Q: The target is acylphosphatase from Trichinella, with this sequence: MPSRNQKFACKLMRCCAVLKTVLISSVLYSRSVSTLEMSKSLLSVDFEVFGKVQGVFFRKCTVEKAKDLGLVGWCQNTKTGTVVGQVEGPKNEVNEMKIWLENVGSPSSRIDKAVFKNEKEISTLNFNSFDVKRA

The starting antibody Fv, numbered sequentially along each chain, is: VH: QVQLVQSGAEVKKPGASVKVSCKGSGYDFGFYITHWVRQAPGQRLEWIGEIDAFNLNTKYNQKFKGRVTLTVDISASTAYMELSSLRSEDTAVYYCARESDKADYAFDIWGQGTLVTVSS VL: DVVMTQSPLSLPVTPGEPASISCRSSQSLLYNDGNYALNWYLQKPGQSPQLLIYGASNRASGVPDRFSGSGSGTDFTLKISRVEAEDVGVYYCMQGINGTVTFGQGTKVEIK

Structure prediction before any mutation:
Amino acid sequence: MPSRNQKFACKLMRCCAVLKTVLISSVLYSRSVSTLEMSKSLLSVDFEVFGKVQGVFFRKCTVEKAKDLGLVGWCQNTKTGTVVGQVEGPKNEVNEMKIWLENVGSPSSRIDKAVFKNEKEISTLNFNSFDVKRA
Amino acid sequence: QVQLVQSGAEVKKPGASVKVSCKGSGYDFGFYITHWVRQAPGQRLEWIGEIDAFNLNTKYNQKFKGRVTLTVDISASTAYMELSSLRSEDTAVYYCARESDKADYAFDIWGQGTLVTVSS
Amino acid sequence: DVVMTQSPLSLPVTPGEPASISCRSSQSLLYNDGNYALNWYLQKPGQSPQLLIYGASNRASGVPDRFSGSGSGTDFTLKISRVEAEDVGVYYCMQGINGTVTFGQGTKVEIK
Repeated sequence: MPSRNQKFACKLMRCCAVLKTVLISSVLYSRSVSTLEMSKSLLSVDFEVFGKVQGVFFRKCTVEKAKDLGLVGWCQNTKTGTVVGQVEGPKNEVNEMKIWLENVGSPSSRIDKAVFKNEKEISTLNFNSFDVKRA
Repeated sequence: QVQLVQSGAEVKKPGASVKVSCKGSGYDFGFYITHWVRQAPGQRLEWIGEIDAFNLNTKYNQKFKGRVTLTVDISASTAYMELSSLRSEDTAVYYCARESDKADYAFDIWGQGTLVTVSS
Repeated sequence: DVVMTQSPLSLPVTPGEPASISCRSSQSLLYNDGNYALNWYLQKPGQSPQLLIYGASNRASGVPDRFSGSGSGTDFTLKISRVEAEDVGVYYCMQGINGTVTFGQGTKVEIK
């Protein structure tokens, strides 16, 4: 029961992010056209997220959010208490992921800031999935 | 109270299978990786494998490949380990353990252990 | 596989005195986040293992500060600054590098 509720909480955050995206984009048809255009333009970006982001399932919720957006890459904890990673995919969905990493996170997390580096267009994806990089 | 409670001791004959259950309580089971570790008499601890209740991914120690199956029932907050084609060398106490989200492979909660005896 | 070697295998102690346990790995336990994949457990008589130290040097929740871990690369040490009667049992180091887990042989700590 409790574990299913937390899994549903991650899924509800994905649903909330989709609703926020729809409200920001204003029109479903406009969003659909923009998504099709940007699905041909792939981005790669590195990220580091600061705050209370370790021991709060941030990495697992990051994987769930990335899968929901059709993105690939990886994330891991650092010894300095942050979460780092790399995300690749269509431009619109990468930008949605950046908003989530900066403002939403896992339910128990507190995000102080997110830093994005090495943002670039790519011609092919360098990963097959989005996974937690474990030891 | 955070705990893992395992099923009771089992006595099996060579060639049979055993399925050990591990019920988690006091925490959100579906967010955690559950590991299985065994200890034969007088031997060190031996890792069997893991199952991530969040994504259902498994990893197995190659020594047990083909003989062990790890599953979860998330609605029951329960992990299972099934070991088939049992041999006398499989006589051991079998533990389940939870991996902390603070550090990879840090097992912060352990079950009480399940003695599995394999004898003719 | 990564081989973990503990010494000593048996450690009789007098309460109130320090104790030290060595753990060596056959390869570096440093992984790409800068942490060491090295953990310490205590198995008290008749009990399941319990986590003492994770990431080579971090005490687990509820572990007294008389326990400390140190080391790097392939050489690691668990220290008990003043042994108490409740500290008896078998101490195991464990590595988790590259998605595999192996344990040391164990060090049995007893009151002499």

A: Every structure and change in binding described here is predicted, not measured.

Q: How is predicted binding affected by VL G34Y?

A: Positively, and this mutant becomes the template. In CDR-L1, the tyrosine only grazes target K79, as the glycine does. Elsewhere, VH K102 gains a backbone hydrogen bond to target N77. The benefit may be indirect, since the tyrosine's own contacts don't explain it.

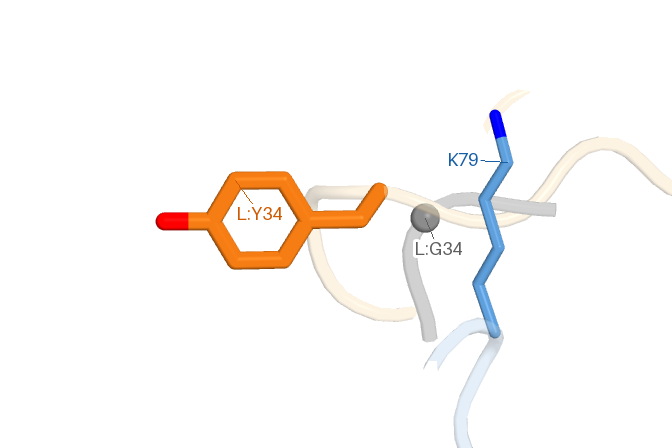
VL G34Y is shown with target K79, with the old side chain gray, the new one orange and the target blue. In every panel, a dashed line is a polar contact in that particular model; some don't hold up in repeat predictions, and the text doesn't count them.

Q: Are VH Y32F, N55Q and E99Y together expected to increase affinity?

A: No; a large decrease is expected. In the template, VH Y32 rests against target F57, VH N55 has no lasting contact, and VH E99 in CDR-H3 forms a salt bridge with target R134. The mutant cannot be placed reliably on the target. Losing that charge pair is a plausible cause, but the substitutions aren't separated here.

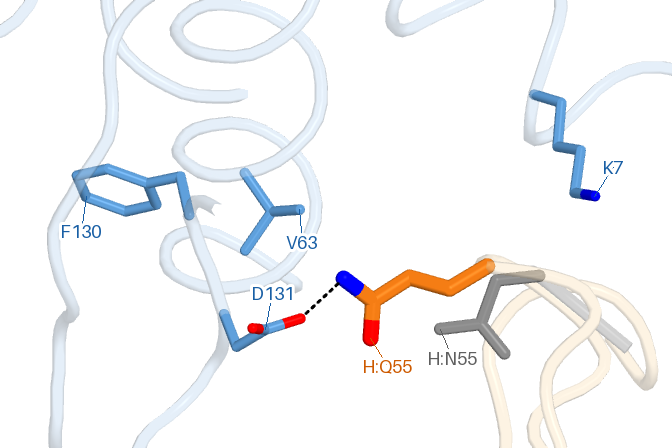
VH N55Q is shown with target K7, V63, F130 and D131.

Q: Do VH Y32R, H35L and F54L make the modelled association less stable?

A: Yes, much less stable. In the template, VH Y32 meets target F57 and VH H35 brushes target R134. VH F54, in CDR-H2, lies against target C10, K60 and E64, with a backbone hydrogen bond to target K7. No dependable arrangement emerges for the mutant, so explanations are tentative: it removes aromatic surface and adds positive charge facing an already basic site.

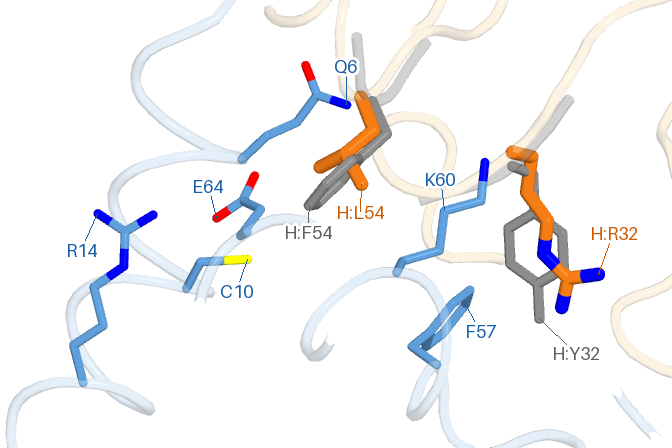
VH F54L and Y32R are shown with target Q6, C10, R14, F57, K60 and E64.

Q: Say whether VH D28H raises predicted binding.

A: It doesn't; it lowers it. This CDR-H1 aspartate only skims target Q6, whereas the histidine settles against target M13. The new contact doesn't explain the decline. Perhaps the negative charge helps near this basic surface even without a direct partner.

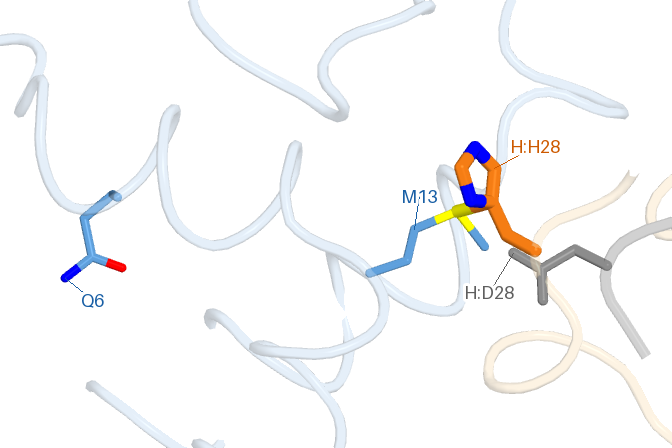
VH D28H is shown with target Q6 and M13.

Q: How do VH F31M, VH K102I and VL N32G affect computed binding?

A: Positively, so all three join VL G34Y in the template. In CDR-H1, VH F31 lies against target C10, M13 and F57, with a backbone hydrogen bond to target K60; the flexible methionine meets target K11 and F57. VH I102 keeps the backbone hydrogen bond to target N77 while shedding a positive charge. VL G32 gives up the asparagine's hydrogen bond and most of its contact with target Q76. Reduced charge repulsion may help, but no single substitution can take the credit.

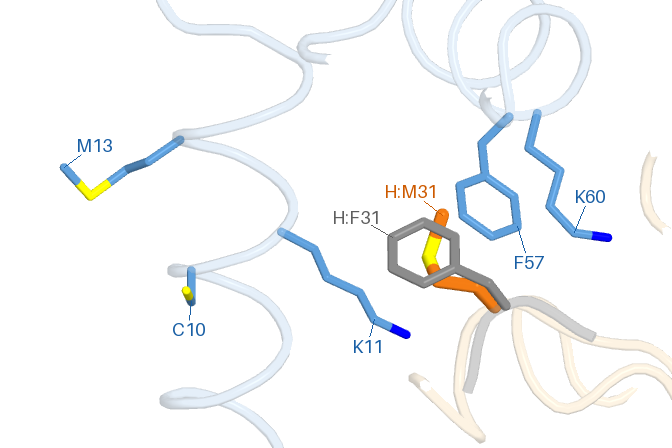
VH F31M is shown with target C10, K11, M13, F57 and K60.

Q: Is VH Y32S expected to increase affinity for the target?

A: Yes, an increase is expected, and the template takes it on. The tyrosine presses against target F57, while the serine makes only glancing contact with target F57 and K60. Meanwhile, VH M31 and F54 gain packing against target C10, and VH D101 gains a hydrogen bond between its backbone and that of target G55. A smaller side chain in CDR-H1 may let the surrounding loops seat better.

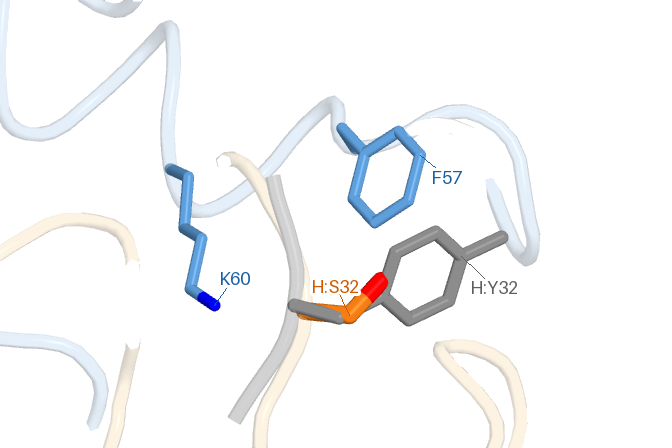
VH Y32S is shown with target F57 and K60.

Q: Does VH D101T make the predicted complex less stable?

A: Yes, far less stable. This CDR-H3 aspartate hydrogen-bonds to the backbone of target G55, V56 and F57 and forms a salt bridge with target R59. Threonine keeps only packing against target F57 and a backbone hydrogen bond to target R59. A carboxylate can accept hydrogen bonds from several backbone amides while pairing with arginine, a role a neutral hydroxyl probably cannot fill.

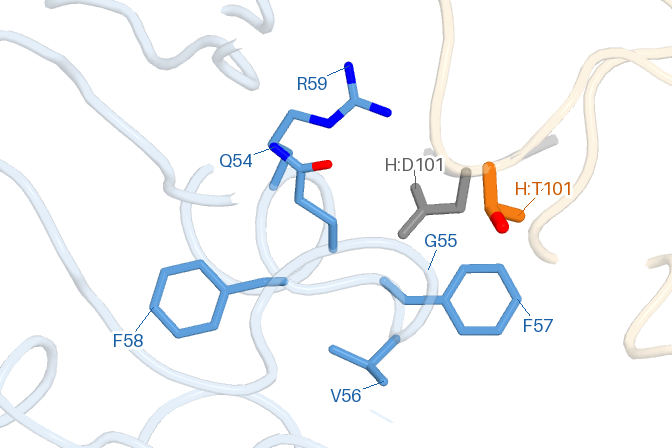
VH D101T is shown with target Q54, G55, V56, F57, F58 and R59.

Q: Say whether VH G30Y, VH I33T and VL Y31W together raise modelled binding.

A: They don't; they lower it sharply. VH G30 grazes target Q6, while the tyrosine lies against target A9 and hydrogen-bonds to its backbone. VH I33 brushes target K60 and R134, and the threonine only the former. VL Y31 contacts target Q76 and A135, whereas the tryptophan covers target K133, R134 and A135. The contacts gained with VH Y32S disappear, so the added bulk may unseat the loops, though the blame can't be assigned individually.

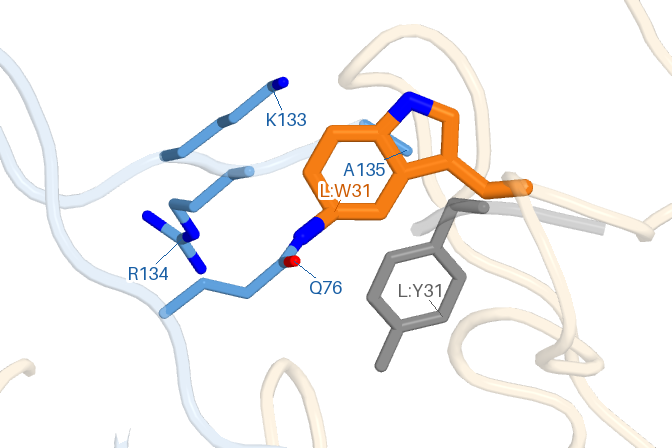
VL Y31W is shown with target Q76, K133, R134 and A135.

Q: How is predicted binding affected by VH D52A?

A: Very negatively. The CDR-H2 aspartate forms a salt bridge with target K60, and alanine finds no consistent partner. VH M31 also loses a backbone hydrogen bond to that lysine, and VH F54 comes away from target C10 and E64. This suggests the charge pair steadies the neighboring contacts too.

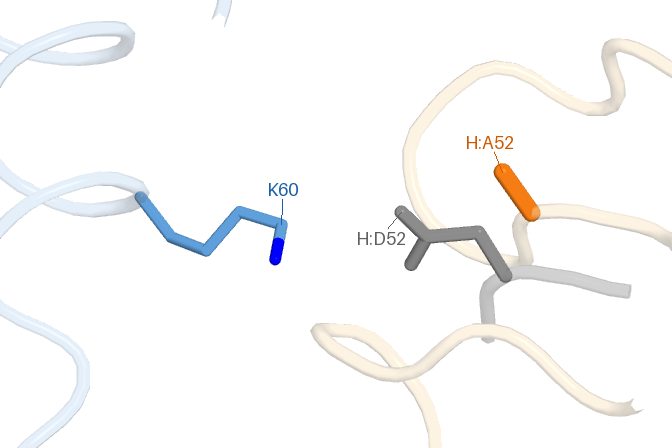
VH D52A is shown with target K60.

Q: Are VH G30Y, N55I and Y105W expected to increase affinity?

A: No; a steep decrease is expected. VH Y30 again rests on target A9, replacing the glycine's faint contact with target Q6, and VH position 55 still has no steady partner. In CDR-H3, VH Y105 spans target R134 and A135, but tryptophan keeps only the arginine. The backbone link between VH D101 and target G55 also goes. Both mutants containing VH G30Y lose that link, which casts suspicion on it without isolating it.

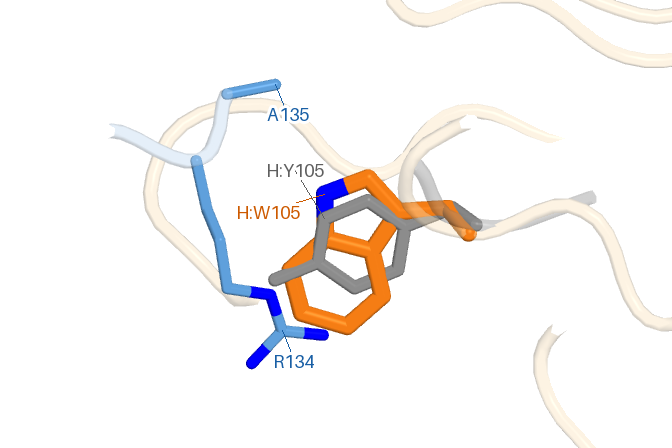
VH Y105W is shown with target R134 and A135.

Q: Does VH E99W make the computed association less stable?

A: Yes, by a wide margin. The glutamate's salt bridge with target R134 gives way to tryptophan packing against target F57, and the binder shifts. VH D104 and VL Y31 make new interactions with target R134, but VH Y105 leaves it, and VH M31 and F54 leave target C10. A bulky neutral ring seems a poor exchange for this charge pair, consistent with the mutant containing VH E99Y.

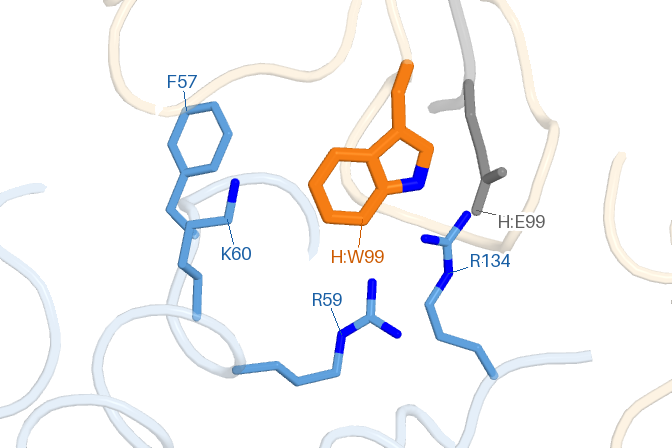
VH E99W is shown with target F57, R59, K60 and R134.

Q: Say whether VH D101H raises predicted binding.

A: It doesn't; it lowers it greatly. Histidine still touches target F57 but loses the aspartate's hydrogen bonds and its salt bridge with target R59. New packing between VH D28 and target F57 doesn't make up for that. As with threonine, the missing carboxylate is the likely cause.

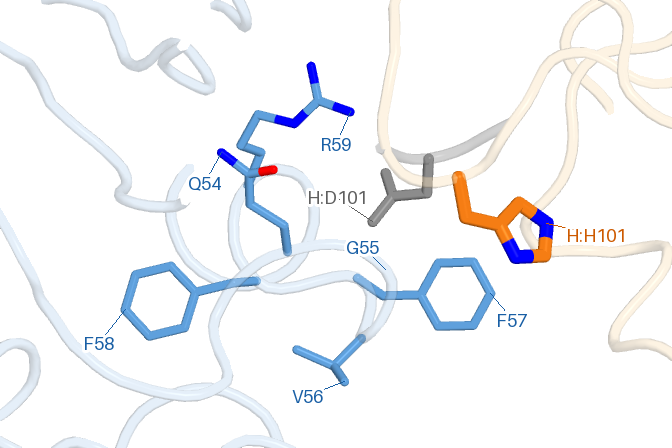
VH D101H is shown with target Q54, G55, V56, F57, F58 and R59.

Q: How does VH D104Q affect modelled binding?

A: Negatively, and strongly so. Glutamine preserves this CDR-H3 position's packing against target R134 and its hydrogen bond to the backbone of target A135, but not the salt bridge with target R59. The binder moves, picking up contacts with target K11 and R14, while VH E99 loses its salt bridge and VH D101 loses backbone hydrogen bonds to target G55 and N77. The charge appears to keep the loop in place.

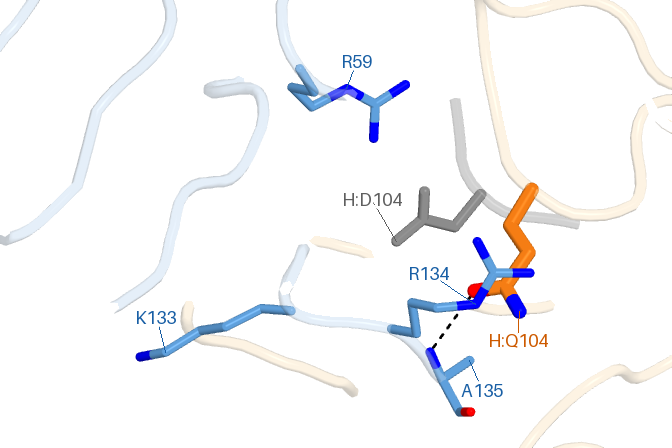
VH D104Q is shown with target R59, K133, R134 and A135.

Q: Is VH Y105D expected to increase affinity?

A: No; a large drop is expected. Aspartate forms a salt bridge with target R134, replacing the tyrosine's packing against target R134 and A135. VH E50 loses its own salt bridge to that arginine, VH D104 stops packing against it, and VH D101 loses its backbone link to target G55. New contacts from VH I102 to target G55 and VL Y31 to target R134 don't compensate. Another acid probably competes with those already present, while sacrificing the ring's broad surface.

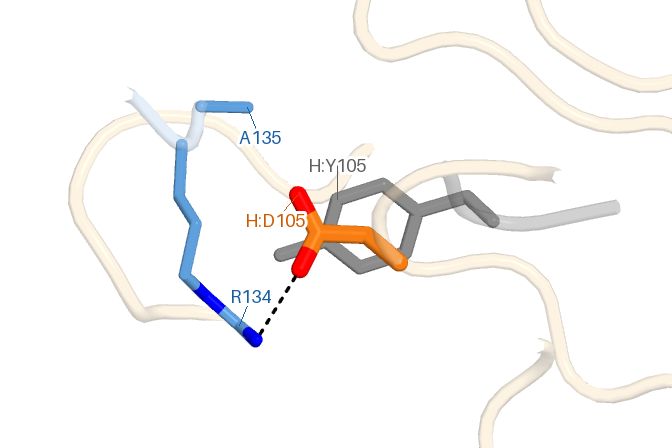
VH Y105D is shown with target R134 and A135.

Q: Which design comes out best overall?

A: The template carrying VH F31M, Y32S and K102I with VL N32G and G34Y. It is predicted to bind far better than the start, with a confidently modelled interface. Its sequence is: VH: QVQLVQSGAEVKKPGASVKVSCKGSGYDFGMSITHWVRQAPGQRLEWIGEIDAFNLNTKYNQKFKGRVTLTVDISASTAYMELSSLRSEDTAVYYCARESDIADYAFDIWGQGTLVTVSS VL: DVVMTQSPLSLPVTPGEPASISCRSSQSLLYGDYNYALNWYLQKPGQSPQLLIYGASNRASGVPDRFSGSGSGTDFTLKISRVEAEDVGVYYCMQGINGTVTFGQGTKVEIK

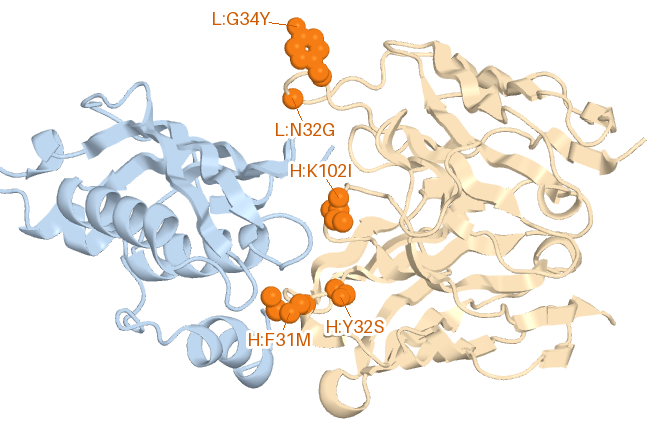
The whole final complex shows the target in pale blue, the binder in pale orange and the side chains that differ from the start as orange spheres.

Q: What does this target want from a binder?

A: The predictions favor precisely placed acids: VH D101 against the backbone of target G55 to F57, VH D101 and D104 paired with target R59, VH D52 with target K60, and VH E50 and E99 with target R134. Around them, they favor hydrophobic or aromatic packing: VH M31 on target C10 and F57, VH F54 on target Q6, C10, K60 and E64, VH Y105 on target R134 and A135, and VL Y31 on target Q76 and A135. A small serine is preferred to tyrosine at VH position 32, and tyrosine to glycine at VL position 34.

They disfavor removing those acids or trading the VH Y105 ring for another acid. Less certainly, they disfavor extra bulk at VH position 30, where a new contact comes alongside losses at the center of the interface.